Designing a nanobody against a DUF424 domain-containing protein

The surface this nanobody covers is built mostly from strands, with a short helical stretch and the tail of the chain alongside, and it mixes hydrophobic side chains with polar and charged ones. It belongs to a DUF424 domain-containing protein from an unclassified member of Candidatus Altiarchaeales. All structures and outcomes here are computed by a structural model, so they are plausible but untested by experiment.

Target sequence: MVYTKIHRSGGEVLLAVCDKEIVGEKLGDKDLVLEVKESFYKGDLIGIDEAIGLMENATIVNMVGNRIVAAAVDAGIITEKNTMEISGVKHAQIAFMI

Starting nanobody: QVQLQESGGGLVQAGGSLTLSCAVSGLSEFWNLRGWFRQAPGKEREFVAAINLDDGSTYYTDSVKGRFTISRDNAKNTVFLQMNSLKPEDTAVYYCAAGIGYGVFYPGDPSQYHYWGQGTQVTVSS

Co-folded model of the target and the binder:
Amino acid sequence: MVYTKIHRSGGEVLLAVCDKEIVGEKLGDKDLVLEVKESFYKGDLIGIDEAIGLMENATIVNMVGNRIVAAAVDAGIITEKNTMEISGVKHAQIAFMI
Amino acid sequence: QVQLQESGGGLVQAGGSLTLSCAVSGLSEFWNLRGWFRQAPGKEREFVAAINLDDGSTYYTDSVKGRFTISRDNAKNTVFLQMNSLKPEDTAVYYCAAGIGYGVFYPGDPSQYHYWGQGTQVTVSS
């Protein structure tokens, strides 16, 4: 299960996705702390396969979590080279309009 | 259509100052991260500075801290890089870039920026 939230502006669709278990967590070290903010990520709670389906209709995807990132790699939406990692948690951001 | 247009580059003596500008059009509000990168001949593109347009947070590479200041004019969708105390090693093509600074992001990583300008040359003579 993952949280999904759709943000819309100017004809663009941003899908924010995070693994359920990490929402609200702060990631990082002493000089860089990144937050998995509920206001950006916590929308509908859905299955991972459904979330992958939503990515195909978005113009931008921002995903955080080892489960959703692994599923997106397996579905061919991103490659492992396109992922970044902080505090053992993987992240990827993709824009499909270029 | 998306356009990022740098201006303000040129030739300046060491110790001098320049102000670079980047005017942006054709981007939605989701593209709220602006970065300046530079590339010297034979080198990889390197991060200089970034600003998040929503909260005003700024980020700088260590070699420019205290000398360079990034700022913005949101009404004109323009960002600036004020470069003071310029050194010959600051000589490079400077690129403006736009990315997304929502959620988790890495302002110093060029892969986080999807749109790029054509660049403006800055040459600092010794």
């Amino acid at each position: 299960m993952v949280y999904t939230k759709i943000h819309r502006s100017g004809g663009e669709v941003l899908l924010a996705v995070c693994d359920k278990e990490i929402v609200g967590e702060k990631l990082g070290d002493k000089d860089l702390v990144l937050e998995v903010k509920e206001s950006f990520y916590k929308g509908d709670l859905i299955g991972i396969d459904e979330a992958i389906g939503l990515m195909e209709n978005a113009t931008i995807v921002n995903m955080v979590g080892n489960r959703i990132v692994a599923a997106a790699v397996d579905a061919g939406i991103i490659t492992e080279k396109n992922t970044m990692e902080i505090s053992g948690v993987k992240h990827a951001q993709i824009a499909f309009m270029i | 259509q998306v356009q990022l247009q740098e201006s303000g580059g040129g030739l300046v003596q060491a110790g001098g100052s320049l102000t670079l500008s980047c005017a942006v059009s054709g981007l939605s509000e989701f593209w709220n991260l602006r970065g300046w990168f530079r590339q010297a001949p034979g080198k990889e593109r390197e991060f200089v500075a970034a600003i998040n347009l929503d909260d005003g947070s700024t980020y700088y590479t260590d070699s420019v801290k205290g000398r360079f200041t990034i700022s913005r004019d949101n009404a004109k969708n323009t960002v600036f890089l004020q470069m003071n105390s310029l050194k010959p090693e600051d000589t490079a093509v400077y690129y403006c870039a736009a990315g997304i600074g929502y959620g988790v992001f890495y302002p110093g990583d060029p892969s986080q920026y999807h749109y790029w300008g054509q660049g403006t040359q800055v040459t600092v003579s010794s």

Numbering runs sequentially along each chain, without an antibody scheme. The binder reaches the target through two loops, CDR1 and CDR3. Each mutant is made from, and compared with, the best design so far, called the incumbent.

1. What does F105W, a larger aromatic ring in CDR3, do to the starting design? Prediction: binding is about the same in silico, and the incumbent stays. F105 only grazes target L34, and tryptophan finds no stable contact at all. The binder shifts, with its Y106 leaving target L34 and its D109 leaving target M84, so the extra bulk adds nothing useful.

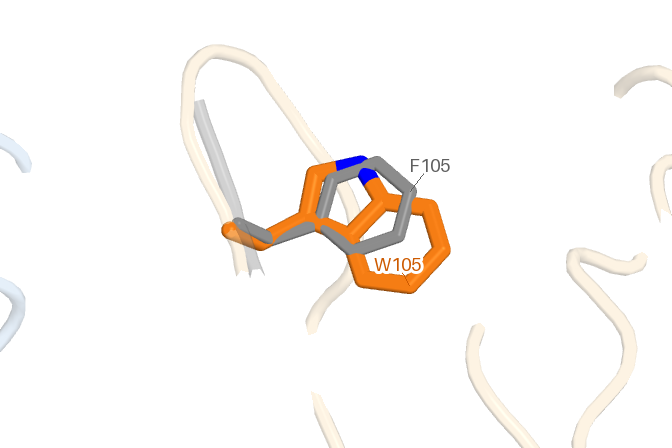
F105W, with no target residue near enough to draw; close-ups show the old side chain in gray, the new one in orange and target residues in blue. The close-ups each come from a single predicted structure, whose polar contacts are dashed; the text goes by what most predictions agree on, which may be fewer bonds.

2. How does the binder respond to F30H in CDR1 with Y115G in CDR3? Prediction: it is expected to bind worse. F30 lies against target H7, R8, S9, E12, L14 and I60. Histidine keeps most of these and hydrogen-bonds to the H7 backbone, but loses I60. Glycine gives up the tyrosine's contact with target I98, and binder E29 no longer rests against target S9. Lost hydrophobic contact at either changed position could be responsible.

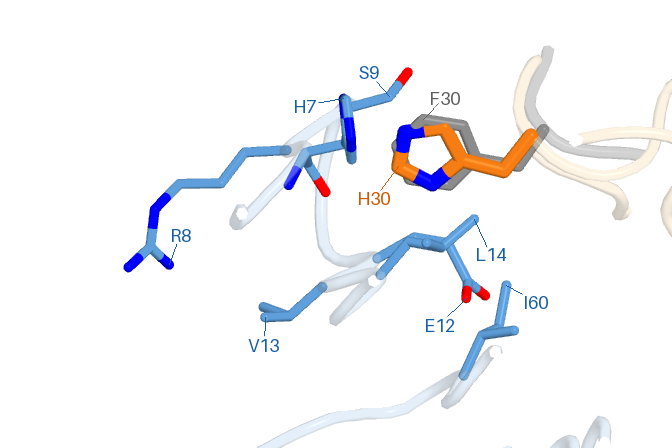
F30H among target H7, R8, S9, E12, L14 and I60.

3. What about F30G and Y115K at the same positions? Prediction: the mutant underperforms in silico. The model cannot place it reliably, so its contacts are unknown. Glycine removes the ring that lay across the target's strands, and lysine puts a charge where tyrosine met target I98. Either might unsettle the complex.

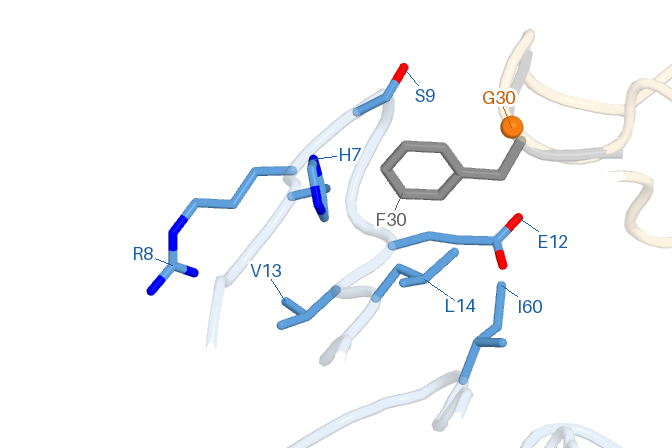
F30G laid onto the earlier pose, near target H7, R8, S9, E12, L14 and I60.

4. What follows from Y102F and H114N, both in CDR3? Prediction: computed affinity hardly moves, and neither change is kept. Phenylalanine, like tyrosine, sits against target F40 and keeps a backbone hydrogen bond to target N62, suggesting that the hydroxyl is dispensable. Position 114 only brushes target A95 with either side chain.

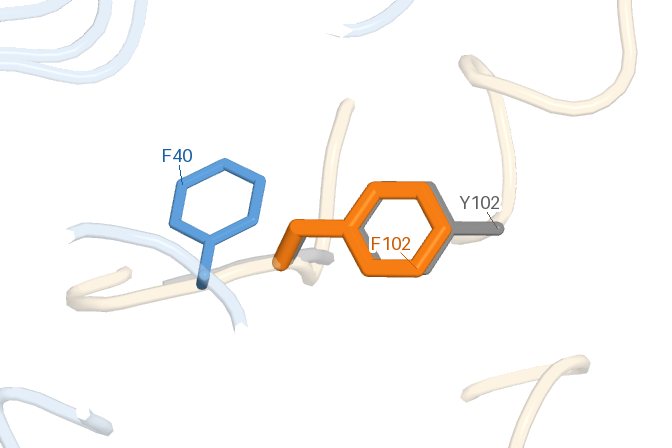
Y102F beside target F40.

5. How do D109N and S111A, further along CDR3, affect the complex? Prediction: the mutant is level with the incumbent in silico and is set aside. Asparagine rests against target M84 as aspartate does, so that contact does not seem to need a charge. Alanine, like serine, hardly reaches M84. Binder Y106 loses target L34 without an evident cost.

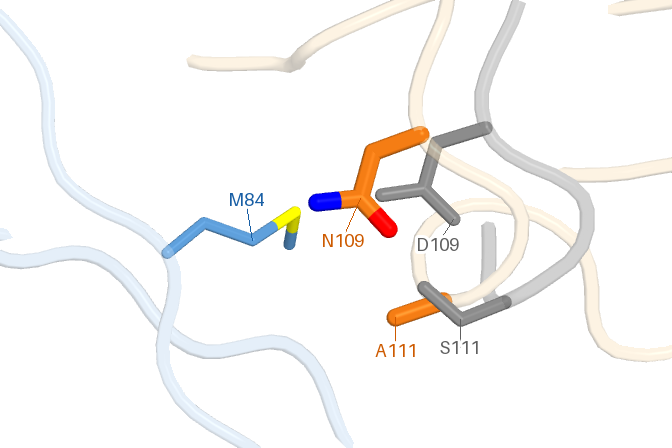
D109N and S111A near target M84.

6. What happens when Y102F is paired with G108S in CDR3? Prediction: modelled binding is essentially unchanged, so the incumbent remains. F102 again preserves the contact with target F40 and the backbone bond to N62. Neither glycine nor serine at 108 engages the target consistently.

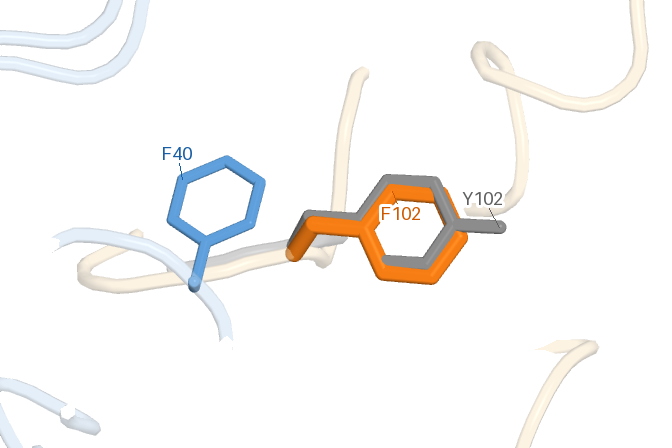
Y102F next to target F40.

7. How does a mutant with F30I in CDR1 and G103E in CDR3 fare? Prediction: its predicted affinity decreases. No dependable pose emerges, so any explanation is tentative. Branched isoleucine may not cover the strands as a flat ring does. Glutamate, meanwhile, adds bulk and charge where glycine skims target F40, Y41 and N62. Their effects cannot be separated.

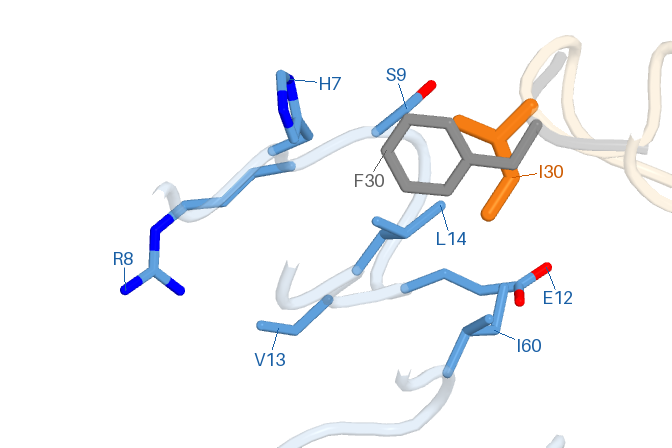
F30I laid onto the earlier pose, near target H7, R8, S9, E12, L14 and I60.

8. What comes of W31Y in CDR1 together with H114N? Prediction: the model sees little difference in binding, and the incumbent holds. W31 hydrogen-bonds to target E12 and leans on I60 and A95, whereas the smaller tyrosine meets them only lightly. N114 stays marginal beside A95. The tryptophan's contacts therefore look less important than its size suggests.

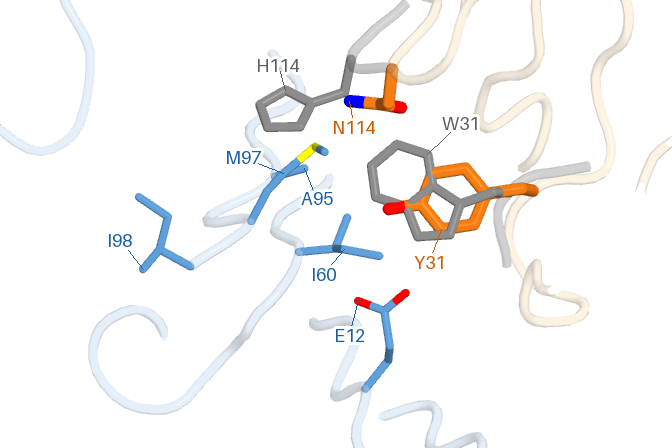
W31Y and H114N with target E12, I60, A95, M97 and I98.

9. What does S111R do on its own? Prediction: it is expected to strengthen binding, and this mutant becomes the incumbent. Serine scarcely reaches target M84. Arginine extends to the backbone of target K81 and T83, where a helix gives way to a loop, and hydrogen-bonds to both. Its length and its guanidinium group, a good donor to backbone carbonyls, probably explain the gain.

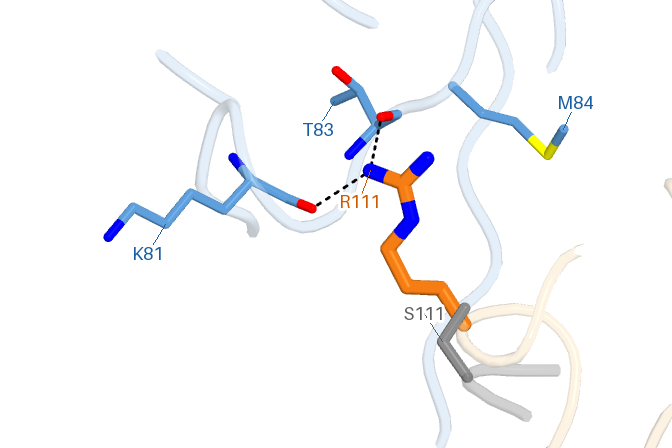
S111R with target K81, T83 and M84.

10. What if I100L in CDR3 is combined with R111S? Prediction: this mutant is expected to bind worse than the incumbent. Leucine retains isoleucine's contacts with target I60 and Q93, but serine forfeits the bonds to K81 and T83. Binder S28 and W31 also lose their hydrogen bonds to target E12, and binder P107 leaves target L32, although Y102 gains target L14. Both the missing arginine and a subtle repositioning may contribute.

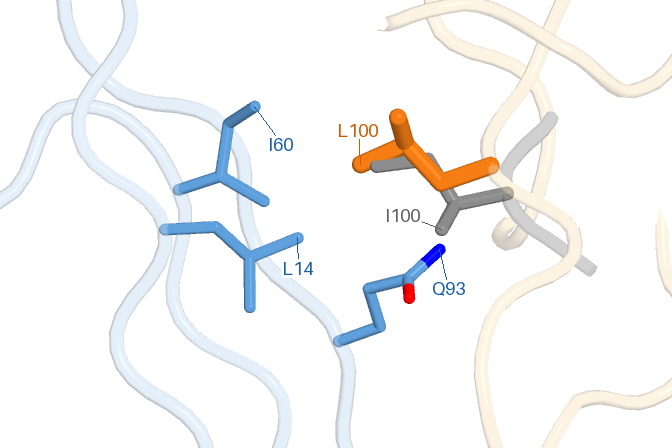
I100L with target L14, I60 and Q93.

11. And I100F with R111K? Prediction: the pair underperforms in silico. Phenylalanine trades target I60 for L14, keeping Q93 and adding a backbone hydrogen bond to it. Lysine lies along target K81 and M84 without arginine's hydrogen bonds, so positive charge alone does not reproduce them. Binder V104 also loses a backbone bond to target N62, perhaps because the larger ring at 100 nudges the loop.

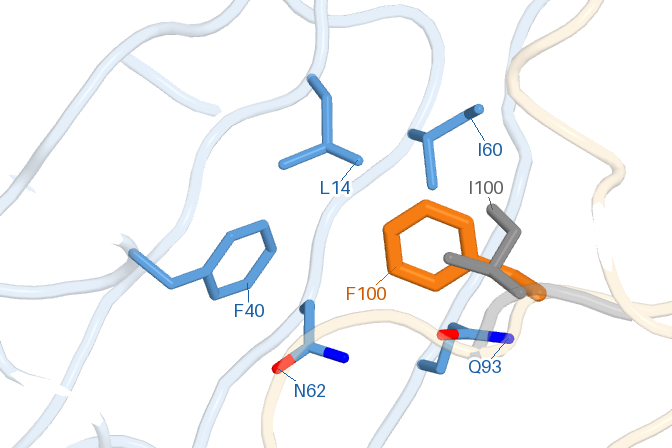
I100F with target L14, F40, I60, N62 and Q93.

12. How does F105W behave now that the binder carries R111? Prediction: it is expected to weaken binding. In this incumbent, F105 sits against target L34, while tryptophan makes only glancing contact with L32, V33, L34 and H91. In neither background does the larger ring settle in, and here it displaces a firmer contact, which may explain the different outcome.

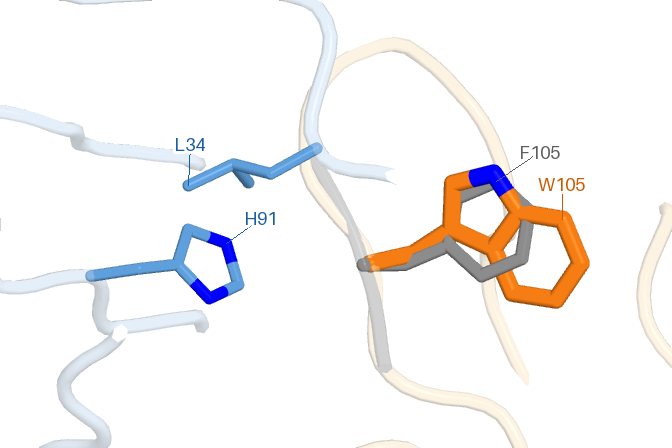
F105W near target L34 and H91.

13. What is the effect of E29L and F30P, neighbours in CDR1? Prediction: modelled affinity decreases. Leucine loses glutamate's light contact with target S9, and proline keeps only H7 from the broad patch under F30. Binder S28 lets go of target E12, and W31 of A95. Proline lacks the aromatic surface and restricts the backbone, so it may disturb the whole loop, though E29L could share the cost.

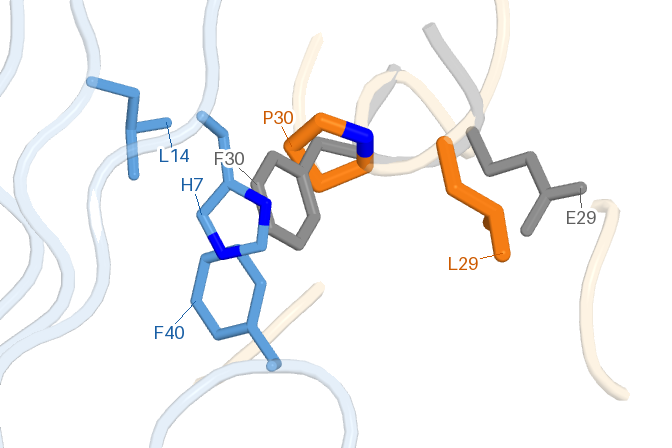
F30P and E29L, with the old binder laid onto the new pose, near target H7, L14 and F40.

14. What do I100V and Y102F do together? Prediction: the mutant outperforms the incumbent in silico and replaces it, carrying both changes alongside R111. Valine still meets target I60 and Q93, and phenylalanine keeps F40 and the backbone bond to N62. These unchanged contacts do not explain the gain. Earlier mutants containing Y102F were neutral, which hints at a better fit for the smaller valine, but I100V is never tested alone.

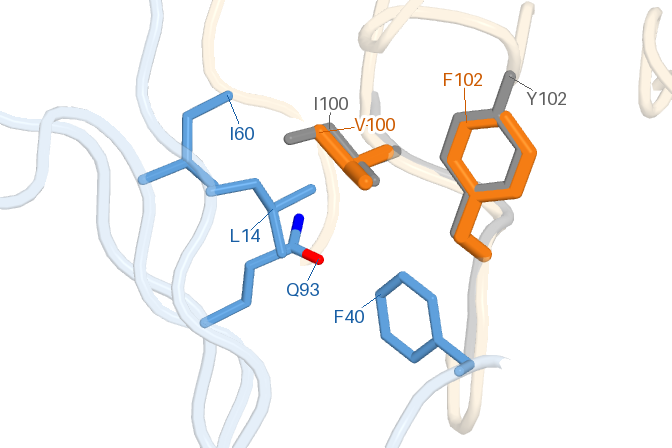
I100V and Y102F with target L14, F40, I60 and Q93.

15. How do E29S in CDR1 and D109W in CDR3 compare with the incumbent? Prediction: computed binding is about equal, and neither is adopted. Serine hydrogen-bonds to target S9, where glutamate rested, and tryptophan spreads from M84 onto N82 and T83. Binder V100 gains a backbone bond to target Q93, and Q112 a hydrogen bond to target H91. R111 settles against K81 but loses its bond to T83. A wider footprint need not raise predicted affinity.

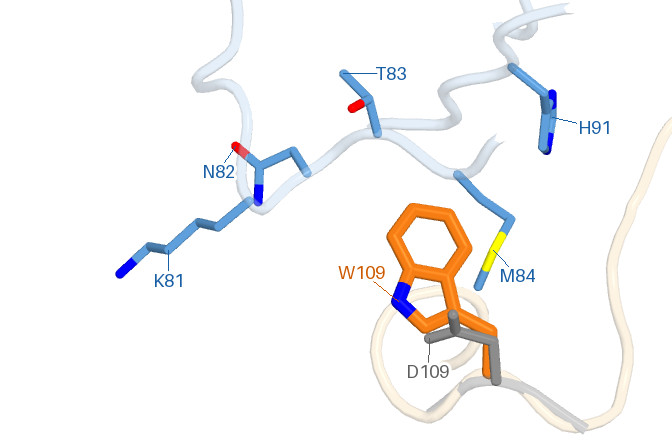
D109W with target K81, N82, T83, M84 and H91.

16. What does G108S do by itself? Prediction: expected affinity stays much the same, as does the incumbent. Neither residue makes lasting contact with the target, and the loop appears to accept a small side chain here.

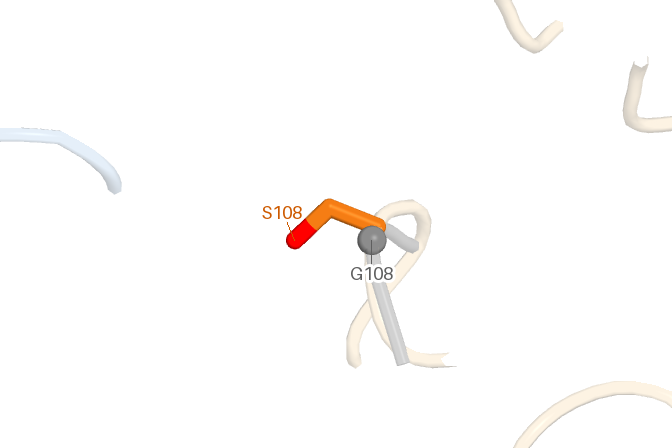
G108S, with no target residue near enough to draw.

17. What results from F105Y with R111S? Prediction: the mutant roughly matches the incumbent in silico and is not kept. Either ring at 105 only skirts target L34 and H91. Serine gives up arginine's bonds to K81 and T83 and most of its contact with M84, while binder V100 gains a backbone bond to target Q93. That bond or the tyrosine may compensate, or arginine may simply matter less in this background.

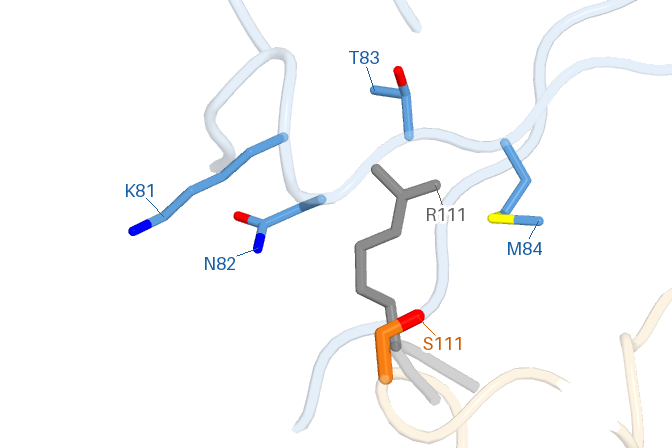
R111S with target K81, N82, T83 and M84.

18. What happens with V104N and F105S in the middle of CDR3? Prediction: the mutant is expected to bind far worse. V104 nestles among target L34, V36, Y41, V64 and H91, with backbone hydrogen bonds to Y41, N62 and H91. Asparagine merely brushes L34 and E35, and S105 grazes V33. The binder shifts: V100 leaves I60, though it gains a backbone bond to Q93, and R111 loses its bond to K81. A polar amide in this largely hydrophobic pocket is the likeliest cause, but losing the neighbouring ring may add to it.

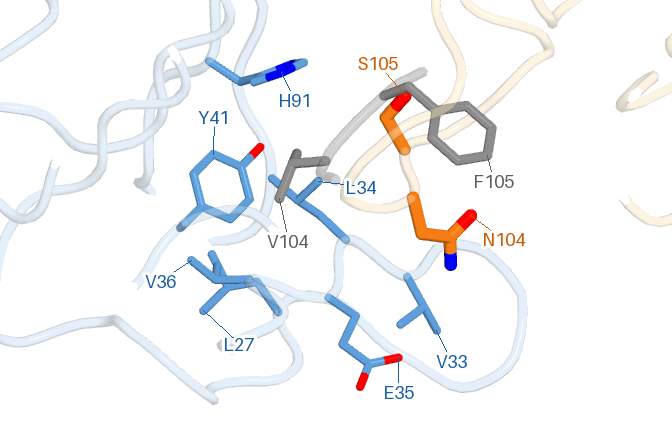
V104N and F105S with target V33, L34, E35, V36, Y41 and H91.

19. What do S28R and W31Y do together in CDR1? Prediction: modelled affinity increases, and the mutant becomes the incumbent. Where serine hydrogen-bonds to target E12, arginine forms a salt bridge, and it also reaches I98 and hydrogen-bonds to the F96 backbone. Tyrosine drops tryptophan's bond to E12 and touches I60 and A95 only lightly. Binder E29 gains contact with E12, and V100 a backbone bond to Q93. Pairing arginine with the acidic E12 is a plausible reason, though the smaller Y31 may help make room.

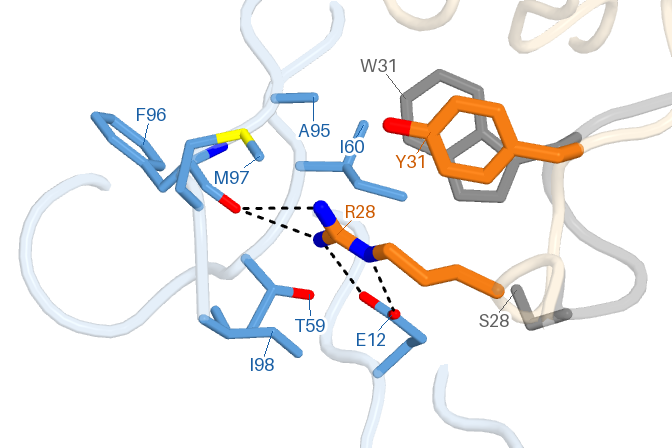
S28R and W31Y with target E12, I60, A95, F96, M97 and I98.

This last incumbent is the best design overall. It carries S28R, W31Y, I100V, Y102F and S111R, and is predicted to bind far better than the starting nanobody, with a confidently modelled interface.

Final nanobody: QVQLQESGGGLVQAGGSLTLSCAVSGLREFYNLRGWFRQAPGKEREFVAAINLDDGSTYYTDSVKGRFTISRDNAKNTVFLQMNSLKPEDTAVYYCAAGVGFGVFYPGDPRQYHYWGQGTQVTVSS

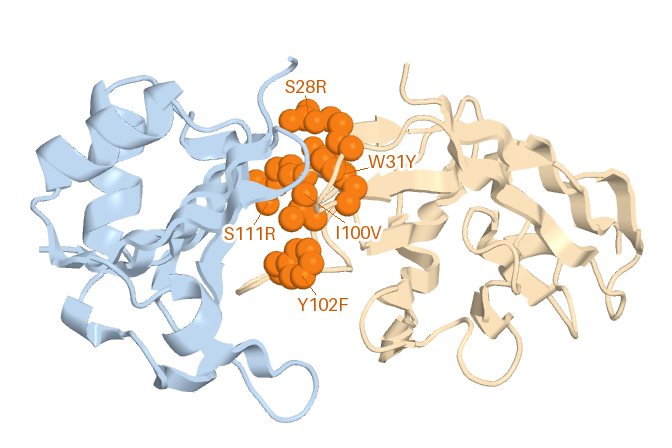
The whole final complex, with the target in pale blue, the binder in pale orange and the side chains that differ from the start as orange spheres.

What does this target want from a binder? The predictions favor hydrophobic anchors in both loops. In CDR3, compact V104 fills the pocket by target L34, V36, Y41 and H91 while its backbone hydrogen-bonds to the target. Around it, a small branched residue at 100 meets I60 and Q93, an aromatic ring at 102 meets F40, and Y106 covers L34, M84 and I86. In CDR1, F30 spans the patch from target H7 to L14 and I60. Every mutant replacing it underperforms in silico, although each carries a second change.

At the edges, the predictions favor long hydrogen-bond donors. Arginine at 28, paired with tyrosine at 31, reaches target E12 and the F96 backbone. Arginine at 111 reaches the K81 and T83 backbone, though its benefit is not evident in every background. Binder positions 108, 109 and 114 appear tolerant of the changes tried. The predictions argue against losing the phenylalanine at 30, placing tryptophan at 105 and, most strongly, making 104 and 105 polar together. Leucine and phenylalanine at 100 also look unpromising, with the caveat that both are tested only alongside the loss of R111.